Side-chain changes in a minibinder against TsaE

The binder covers a surface of TsaE made of an exposed, largely hydrophobic loop, the lysine-rich strand that follows it, and a neighbouring loop and helix that carry both positive and negative charges. The target is the tRNA threonylcarbamoyladenosine biosynthesis protein TsaE from Candidatus Wildermuthbacteria, and the binder is an 82-residue miniprotein. All structures and binding effects described here are predicted rather than measured.

Target sequence: MKKSIHSSSYKATQRIAKELAQTILKSPKRKGALVLALKGELGAGKTTFVQGLVKGLGIKENVLSPTFLIIKKYKIQDAKYKLQNLYHIDCYRLKSPGELLQLGWKEIIADPNNVVVVEWADHVKSIIPKDAVWLSFFHVRKQPKVRTIVITIPSRGTKL

Starting binder sequence: DDQIILIKMPMDEESGEVLELEMRLRIPPGKKAEEKYDKVQEELERIIEESGGDEKEIIRRVRELAKKYGVKLTIRFTPLEQ

The two are predicted to dock like this:
């Protein structure tokens, strides 16, 4: 299933992400981690979306893209939810999927207590789970604050 | 298996050449490995943020951090692809 969403501002992008986070928190337990695979040009709203997602999961830390650190782990502190961790991964500087595999990728995505958001996920497309939710971010011509977000949800394995 | 934290950043040389700085911190498995990973990650994030992109300062503080937690650090420099 594909959905196309028009976002009028960075705050609108964050609201979309916060709403998705609330849906994720209420979702049934999965066999593995929920993987959100983000792609789009630099400045197209990927990190802004993650900022909203983090806030919607109840995480109070400020969010910067972990471009230099590659992987940032956040703890989800609210005991009433089944999730324990959010992993924010930025693949911009990775040269191959093998580099991400060396950082414990298989273990991270095998754990149903994790949510994983991957920026520049197309750089590691071959190791992204087939049940991942893909989000594609586009600029809109002559509308510098507007973004189109295309959400692709696989027909099996993912309930949002 | 060891948990690895990878840091990658560009590094300018006085010659005008741009290198990629790679730092890998290896945290051996053990009773406190997850706690050590979390603390090292928190301090690394602080180092990167506070150093304002000063690569030499980052290297210095990461070496100190590795000694503090008794984790193995490897550092590599490679030319950036164009």
């Amino acid at each position: 299933m594909k959905k196309s969403i028009h976002s009028s501002s960075y705050k609108a992008t964050q609201r979309i992400a916060k709403e998705l986070a609330q849906t994720i928190l209420k979702s049934p337990k999965r066999k593995g981690a929920l993987v959100l695979a983000l792609k789009g040009e630099l400045g197209a709203g990927k990190t802004t979306f993650v900022q909203g997602l983090v806030k919607g999961l109840g995480i109070k830390e400020n969010v910067l893209s972990p471009t230099f650190l590659i992987i940032k782990k956040y703890k989800i502190q609210d005991a009433k939810y089944k999730l324990q961790n959010l992993y924010h991964i930025d693949c911009y500087r990775l040269k191959s999927p093998g580099e991400l595999l060396q950082l414990g990728w298989k273990e991270i995505i095998a754990d149903p207590n994790n949510v994983v958001v991957v920026e520049w996920a197309d750089h590691v497309k071959s190791i992204i789970p087939k049940d991942a939710v893909w989000l594609s971010f586009f600029h809109v011509r002559k509308q510098p604050k507007v973004r189109t977000i295309v959400i692709t949800i696989p027909s099996r394995g993912t309930k949002l | 298996d060891d948990q690895i934290i990878l840091i990658k950043m560009p590094m300018d040389e006085e010659s005008g050449e741009v290198l990629e700085l790679e730092m890998r911190l290896r945290i051996p498995p053990g009773k406190k490995a997850e706690e050590k990973y979390d603390k090292v990650q928190e301090e690394l994030e602080r180092i990167i943020e506070e150093s304002g992109g000063d690569e030499k300062e980052i290297i210095r503080r990461v070496r100190e951090l590795a000694k503090k937690y008794g984790v193995k650090l490897t550092i590599r420099f490679t030319p950036l692809e164009q």

In the starting design, the binder's first strand lies against target Phe68, Ile70, Arg93 and Leu103. Its second strand faces target Lys95, Glu99 and Gln102, and its first helix runs past target Leu69, Lys72, Lys73 and Lys75. Each design is made from, and compared with, the baseline, meaning the best design so far.

The variant with glutamine in place of binder Glu34 is predicted to be about neutral for affinity. Glu34, on the first helix, forms salt bridges with target Lys73 and Lys75, whereas glutamine only grazes Lys73. Binder Gln41 also loses some of its contacts. These salt bridges appear dispensable, perhaps because binder Asp38 pairs with the same lysines. The change is not kept.

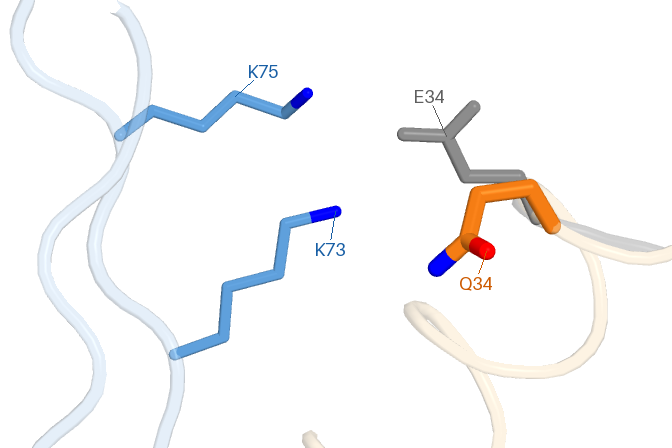
Glutamine in place of binder Glu34 near target Lys73 and Lys75, with the old side chain gray, the new one orange and target residues blue. In every panel, a dashed line is a polar contact in that particular model; the text follows the consensus of the predictions, so the two can differ.

Introducing phenylalanine in place of Lys8 and arginine in place of Gln41 greatly decreases the binder's predicted affinity. In the baseline, Lys8 hydrogen-bonds to the backbone of target Phe68 and Arg93 and pairs with Glu99, while Gln41 bonds to the backbone of target Ile71 and Lys73. The variant cannot be placed reliably on the target. Losing a salt bridge and adding positive charge beside lysines are both plausible causes, but this design cannot separate them.

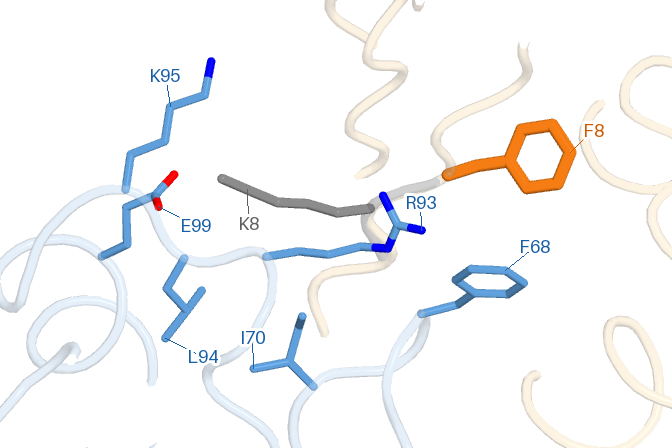
Phenylalanine in place of binder Lys8, laid onto the earlier pose, with target Phe68, Arg93, Lys95 and Glu99.

For tyrosine in place of binder Ile5, the affinity prediction is a decline from the baseline. This first-strand isoleucine only brushes target Leu69, and the tyrosine packs against it. Binder Tyr37 also gains contact with target Lys73, but binder Gln41 loses its hydrogen bond to the backbone of target Ile71. The extra packing may not make up for that bond.

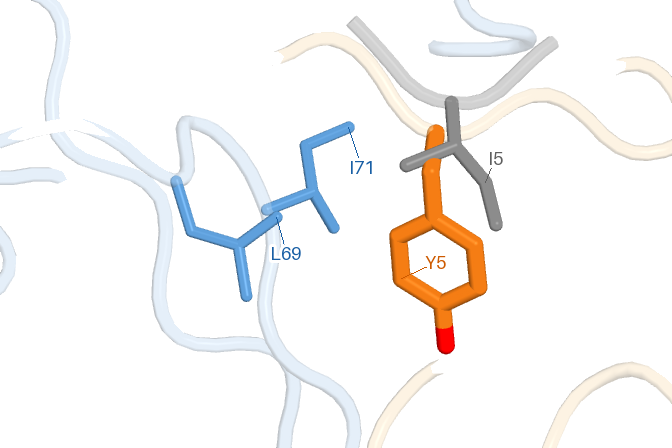
Tyrosine in place of binder Ile5, with target Leu69 and Ile71.

In the modelled complex, valine in place of binder Leu44 is a roughly affinity-neutral change. The leucine, on the first helix, rests against target Leu69, and the shorter valine hardly reaches it. This suggests that the leucine's contact contributes little. The starting design remains the baseline.

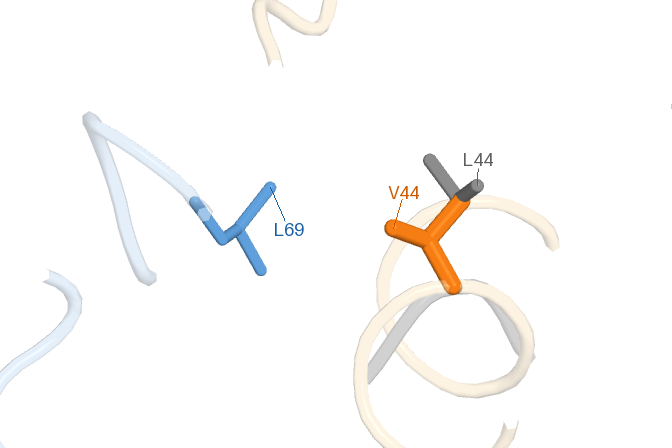
Valine in place of binder Leu44, with target Leu69.

Putting alanine in place of binder Glu20 sharply lowers predicted affinity. The change removes a salt bridge from the second strand to target Lys95, and no dependable binding arrangement emerges. Unlike the pairing at binder Glu34, this one seems to matter for positioning the binder.

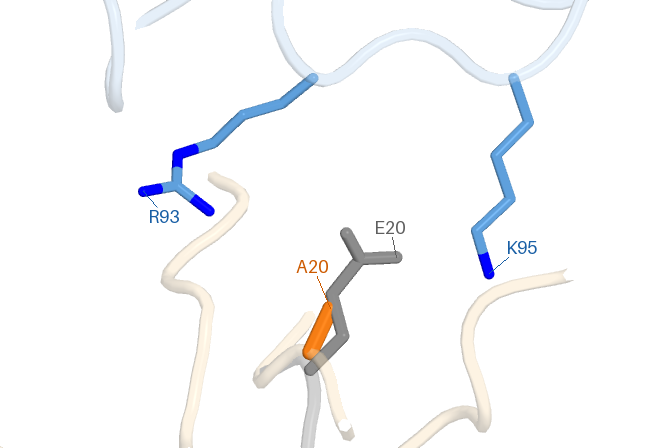
Alanine in place of binder Glu20, laid onto the earlier pose, with target Arg93 and Lys95.

With glutamine in place of binder Glu34 and isoleucine in place of binder Gln41, computed affinity falls far below the baseline. The binder's position becomes uncertain. Because the change at position 34 is neutral alone, suspicion falls on the isoleucine, whose side chain cannot hydrogen-bond to the backbone of target Ile71 and Lys73. A joint effect remains possible.

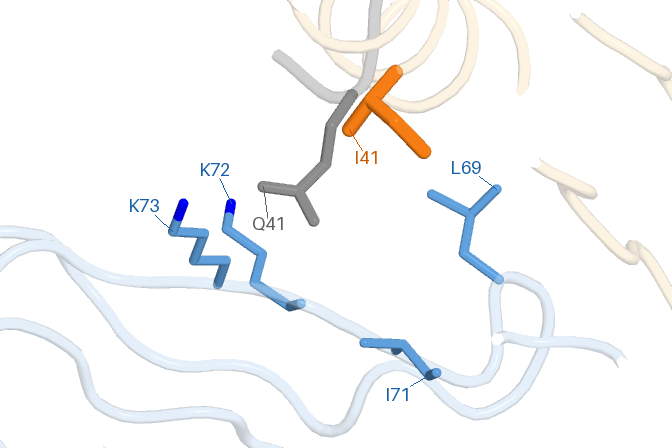
Isoleucine in place of binder Gln41, with target Leu69, Ile71, Lys72 and Lys73.

Methionine in place of binder Glu45 is predicted to be an affinity-enhancing change. The glutamate, on the first helix, forms a salt bridge with target Lys72. Methionine gives up the charge but still lies against that lysine, and it also reaches target Leu64 and Leu69. Nearby, binder Tyr37 gains packing with target Lys73, and binder Gln41 with target Leu69. A flexible nonpolar side chain probably suits this leucine patch better than a carboxylate does. This design becomes the baseline.

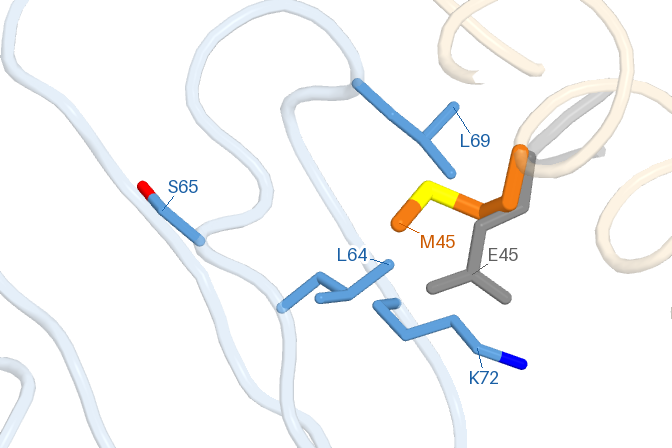
Methionine in place of binder Glu45, with target Leu64, Ser65, Leu69 and Lys72.

Introducing arginine in place of Lys8 and tyrosine in place of Leu44 increases the binder's predicted affinity. Arginine keeps the lysine's backbone hydrogen bonds and its salt bridge with target Glu99, and adds packing against target Lys95 despite their like charges. Leu44 has no lasting target contact in the baseline, whereas tyrosine lies against target Leu69 and hydrogen-bonds to the backbone of Thr67.

The surroundings adjust too. Binder Arg24 trades a hydrogen bond with target Gln102 for a salt bridge with Glu99, binder Met45 moves from target Leu69 to Thr67, and binder Ile48 loses its packing against target Phe68. Either change, or both, could account for the gain, and both are carried into the new baseline.

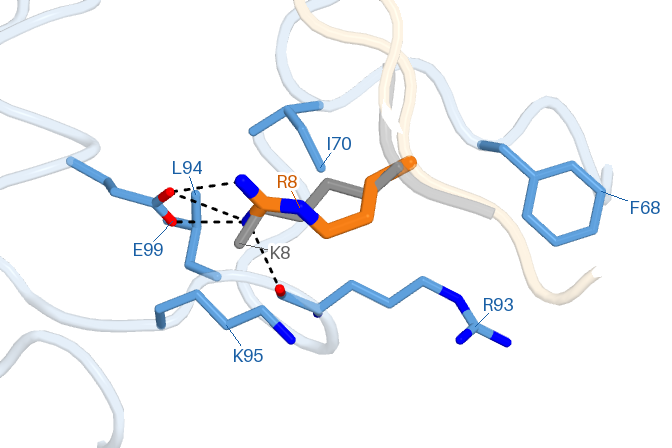
Arginine in place of binder Lys8, with target Phe68, Arg93, Lys95 and Glu99.

For valine in place of binder Glu22, the prediction is a steep decline in affinity from the baseline. This second-strand glutamate sits near target Glu99, so removing it might seem to relieve repulsion, yet the variant has no reliable placement. The target contacts do not explain this. One possibility is that Glu22 helps organize positive side chains on the binder itself.

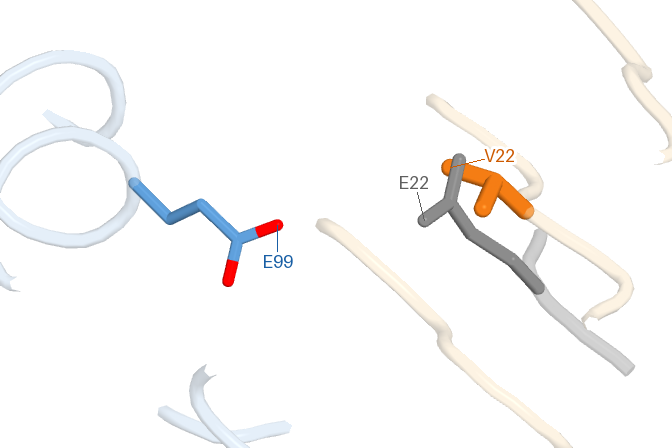
Valine in place of binder Glu22, with target Glu99.

The variant with lysine in place of binder Tyr44 and valine in place of binder Ile48 is modelled as strongly affinity-reducing. Lysine still lies against target Leu69, but bonds to that residue's backbone instead of Thr67's. Valine also meets Leu69, where isoleucine only skimmed target Pro66, Thr67 and Phe68. The whole binder shifts, and its Glu49 gains a salt bridge with target Lys72. Lost are the backbone bond from binder Leu6 to target Ile70, the packing of binder Ile7 against target Phe68, and the pairing of binder Glu34 with target Lys73. The displacement may be the real cost, though neither change can be singled out.

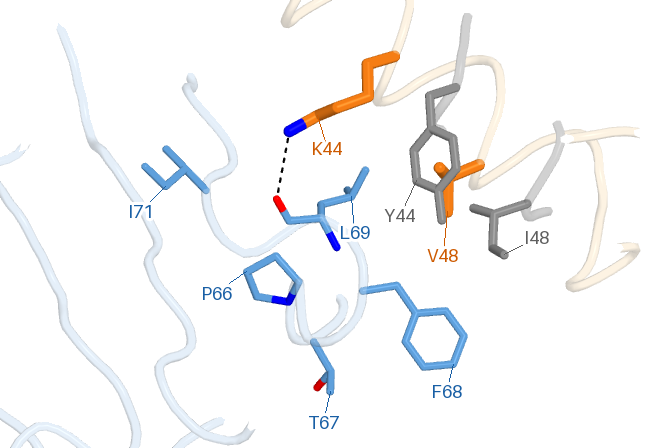
Lysine in place of binder Tyr44 and valine in place of binder Ile48, with target Pro66, Thr67, Phe68 and Leu69.

Placing tyrosine in the binder in place of Asp2 greatly decreases predicted affinity. Neither residue makes a persistent target contact from this loop near the amino terminus, although the binder settles in a different position. Direct contacts offer no explanation for the loss.

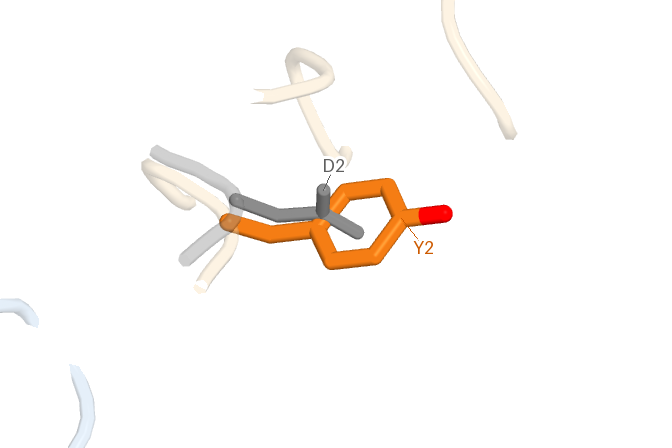
Tyrosine in place of binder Asp2, with no target residue close enough to be drawn.

With phenylalanine in place of binder Ile7, expected affinity drops well below the baseline, a large loss. Both side chains pack against target Phe68 from the first strand. Elsewhere, binder Gln41 loses contact with target Leu69, and binder Asp1 comes near the like charge of target Glu107. The larger ring may disturb the fit, but these small differences hardly account for the size of the drop.

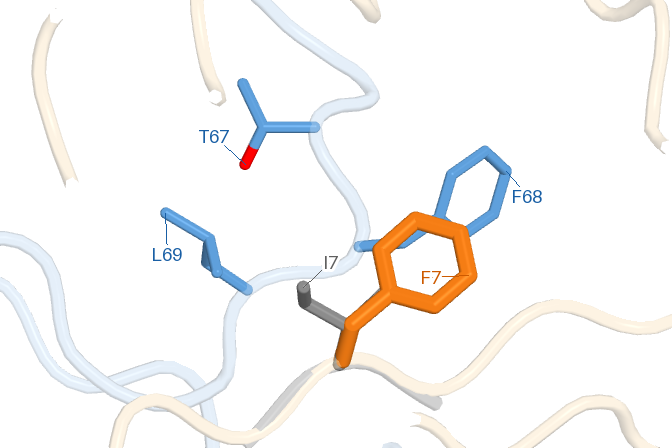
Phenylalanine in place of binder Ile7, with target Thr67, Phe68 and Leu69.

Methionine in place of binder Leu6, together with glutamine in place of binder Glu20, is predicted to be strongly affinity-reducing. Leu6 pairs its backbone with target Ile70 and packs against Ile70 and Leu103, while Glu20 supplies the negative charge opposite target Lys95. No trustworthy complex is obtained. Loss of that charge would fit the alanine result at position 20, but the methionine may also contribute.

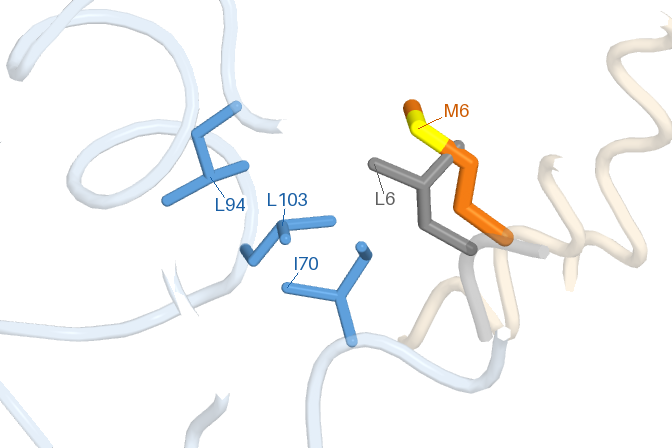
Methionine in place of binder Leu6, laid onto the earlier pose, with target Ile70, Leu94 and Leu103.

Introducing valine in place of Phe77 increases the binder's computed affinity. The position is on the third strand, and neither side chain holds a contact with the target. Binder Ile7 gains packing against target Leu69 while binder Gln41 loses it. The benefit is presumably indirect, perhaps through a small adjustment in the binder's own packing. This design becomes the baseline.

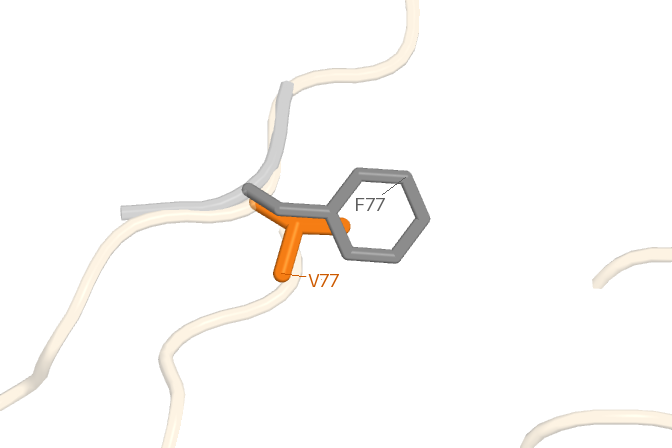
Valine in place of binder Phe77, with no target residue close enough to be drawn.

For tryptophan in place of binder Gln41, predicted affinity shows a large decline from the baseline. Glutamine hydrogen-bonds to the backbone of target Ile71 and Lys73 and lies against Lys72. With tryptophan, the binder finds no convincing position. The bulky ring probably fits poorly here, and it cannot reproduce an amide's pairing of hydrogen-bond donor and acceptor.

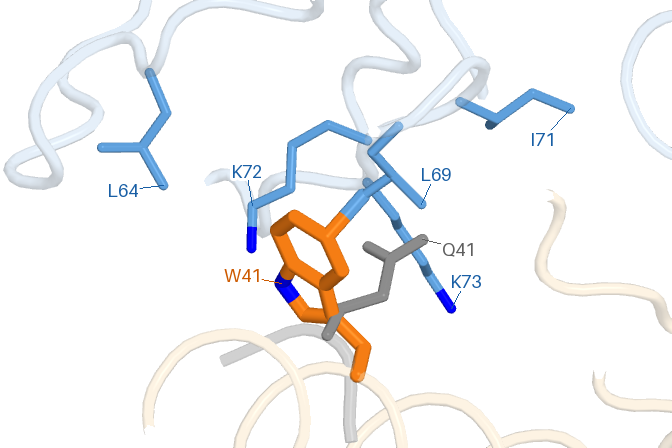
Tryptophan in place of binder Gln41, with target Leu69, Ile71, Lys72 and Lys73.

Asparagine in place of binder Leu6 is computed to be a severely affinity-reducing change. It puts a polar amide of similar size where leucine meets target Ile70 and Leu103, and the complex is no longer well defined. Asparagine could in principle make the same backbone bond, so the likely loss is hydrophobic packing.

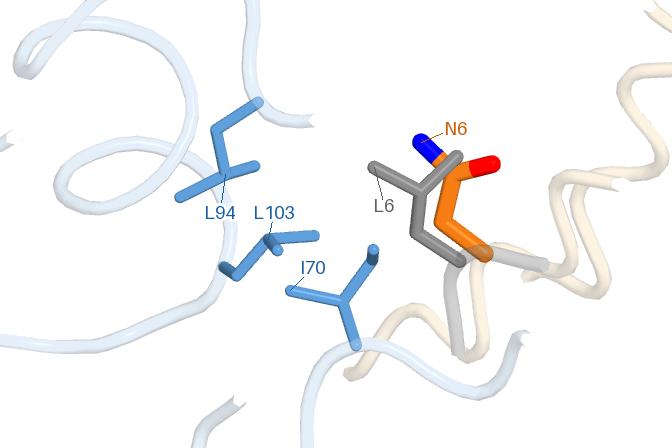
Asparagine in place of binder Leu6, laid onto the earlier pose, with target Ile70, Leu94 and Leu103.

Putting alanine in place of binder Gln41 decreases predicted affinity. Alanine keeps none of the glutamine's contacts. Binder Ile7 also comes away from target Leu69, and binder Tyr37 from target Lys73. The loss is milder than with tryptophan, which suggests that removing the hydrogen bonds is costly and that adding ill-fitting bulk costs more.

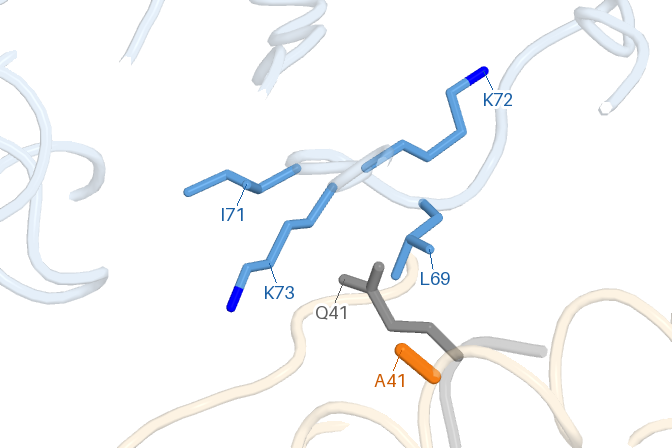
Alanine in place of binder Gln41, with target Leu69, Ile71, Lys72 and Lys73.

The best design overall carries arginine in place of Lys8, tyrosine in place of Leu44, methionine in place of Glu45 and valine in place of Phe77. It is predicted to bind far better than the starting design, and its interface is modelled with confidence.

Final binder sequence: DDQIILIRMPMDEESGEVLELEMRLRIPPGKKAEEKYDKVQEEYMRIIEESGGDEKEIIRRVRELAKKYGVKLTIRVTPLEQ

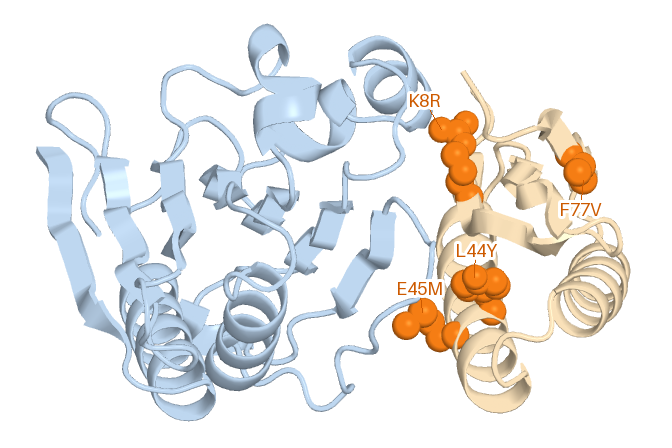
The whole final complex, with the target pale blue, the binder pale orange and side chains that differ from the start shown as orange spheres.

The predictions favor a binder that hydrogen-bonds to the target's exposed backbone from Thr67 to Lys73 and covers the hydrophobic side chains on either side. On the binder's strands, that means leucine at position 6 against target Ile70 and Leu103, isoleucine at 7 against target Phe68 and Leu69, a long positive side chain at 8 for target Glu99, and a negative one at 20 for target Lys95. On the helix, they favor glutamine at 41 for the target backbone and a flexible nonpolar residue at 45 near target Leu64. Tyrosine at 44 is supported only in combination with arginine at 8, and the charge at 34 appears optional.

The predictions disfavor a polar residue at binder position 6, an aromatic ring at 5 or 7, and every replacement tried for Gln41. They also favor keeping binder Asp2 and Glu22 and using valine at 77, so a position can matter even when it makes no favorable contact with the target.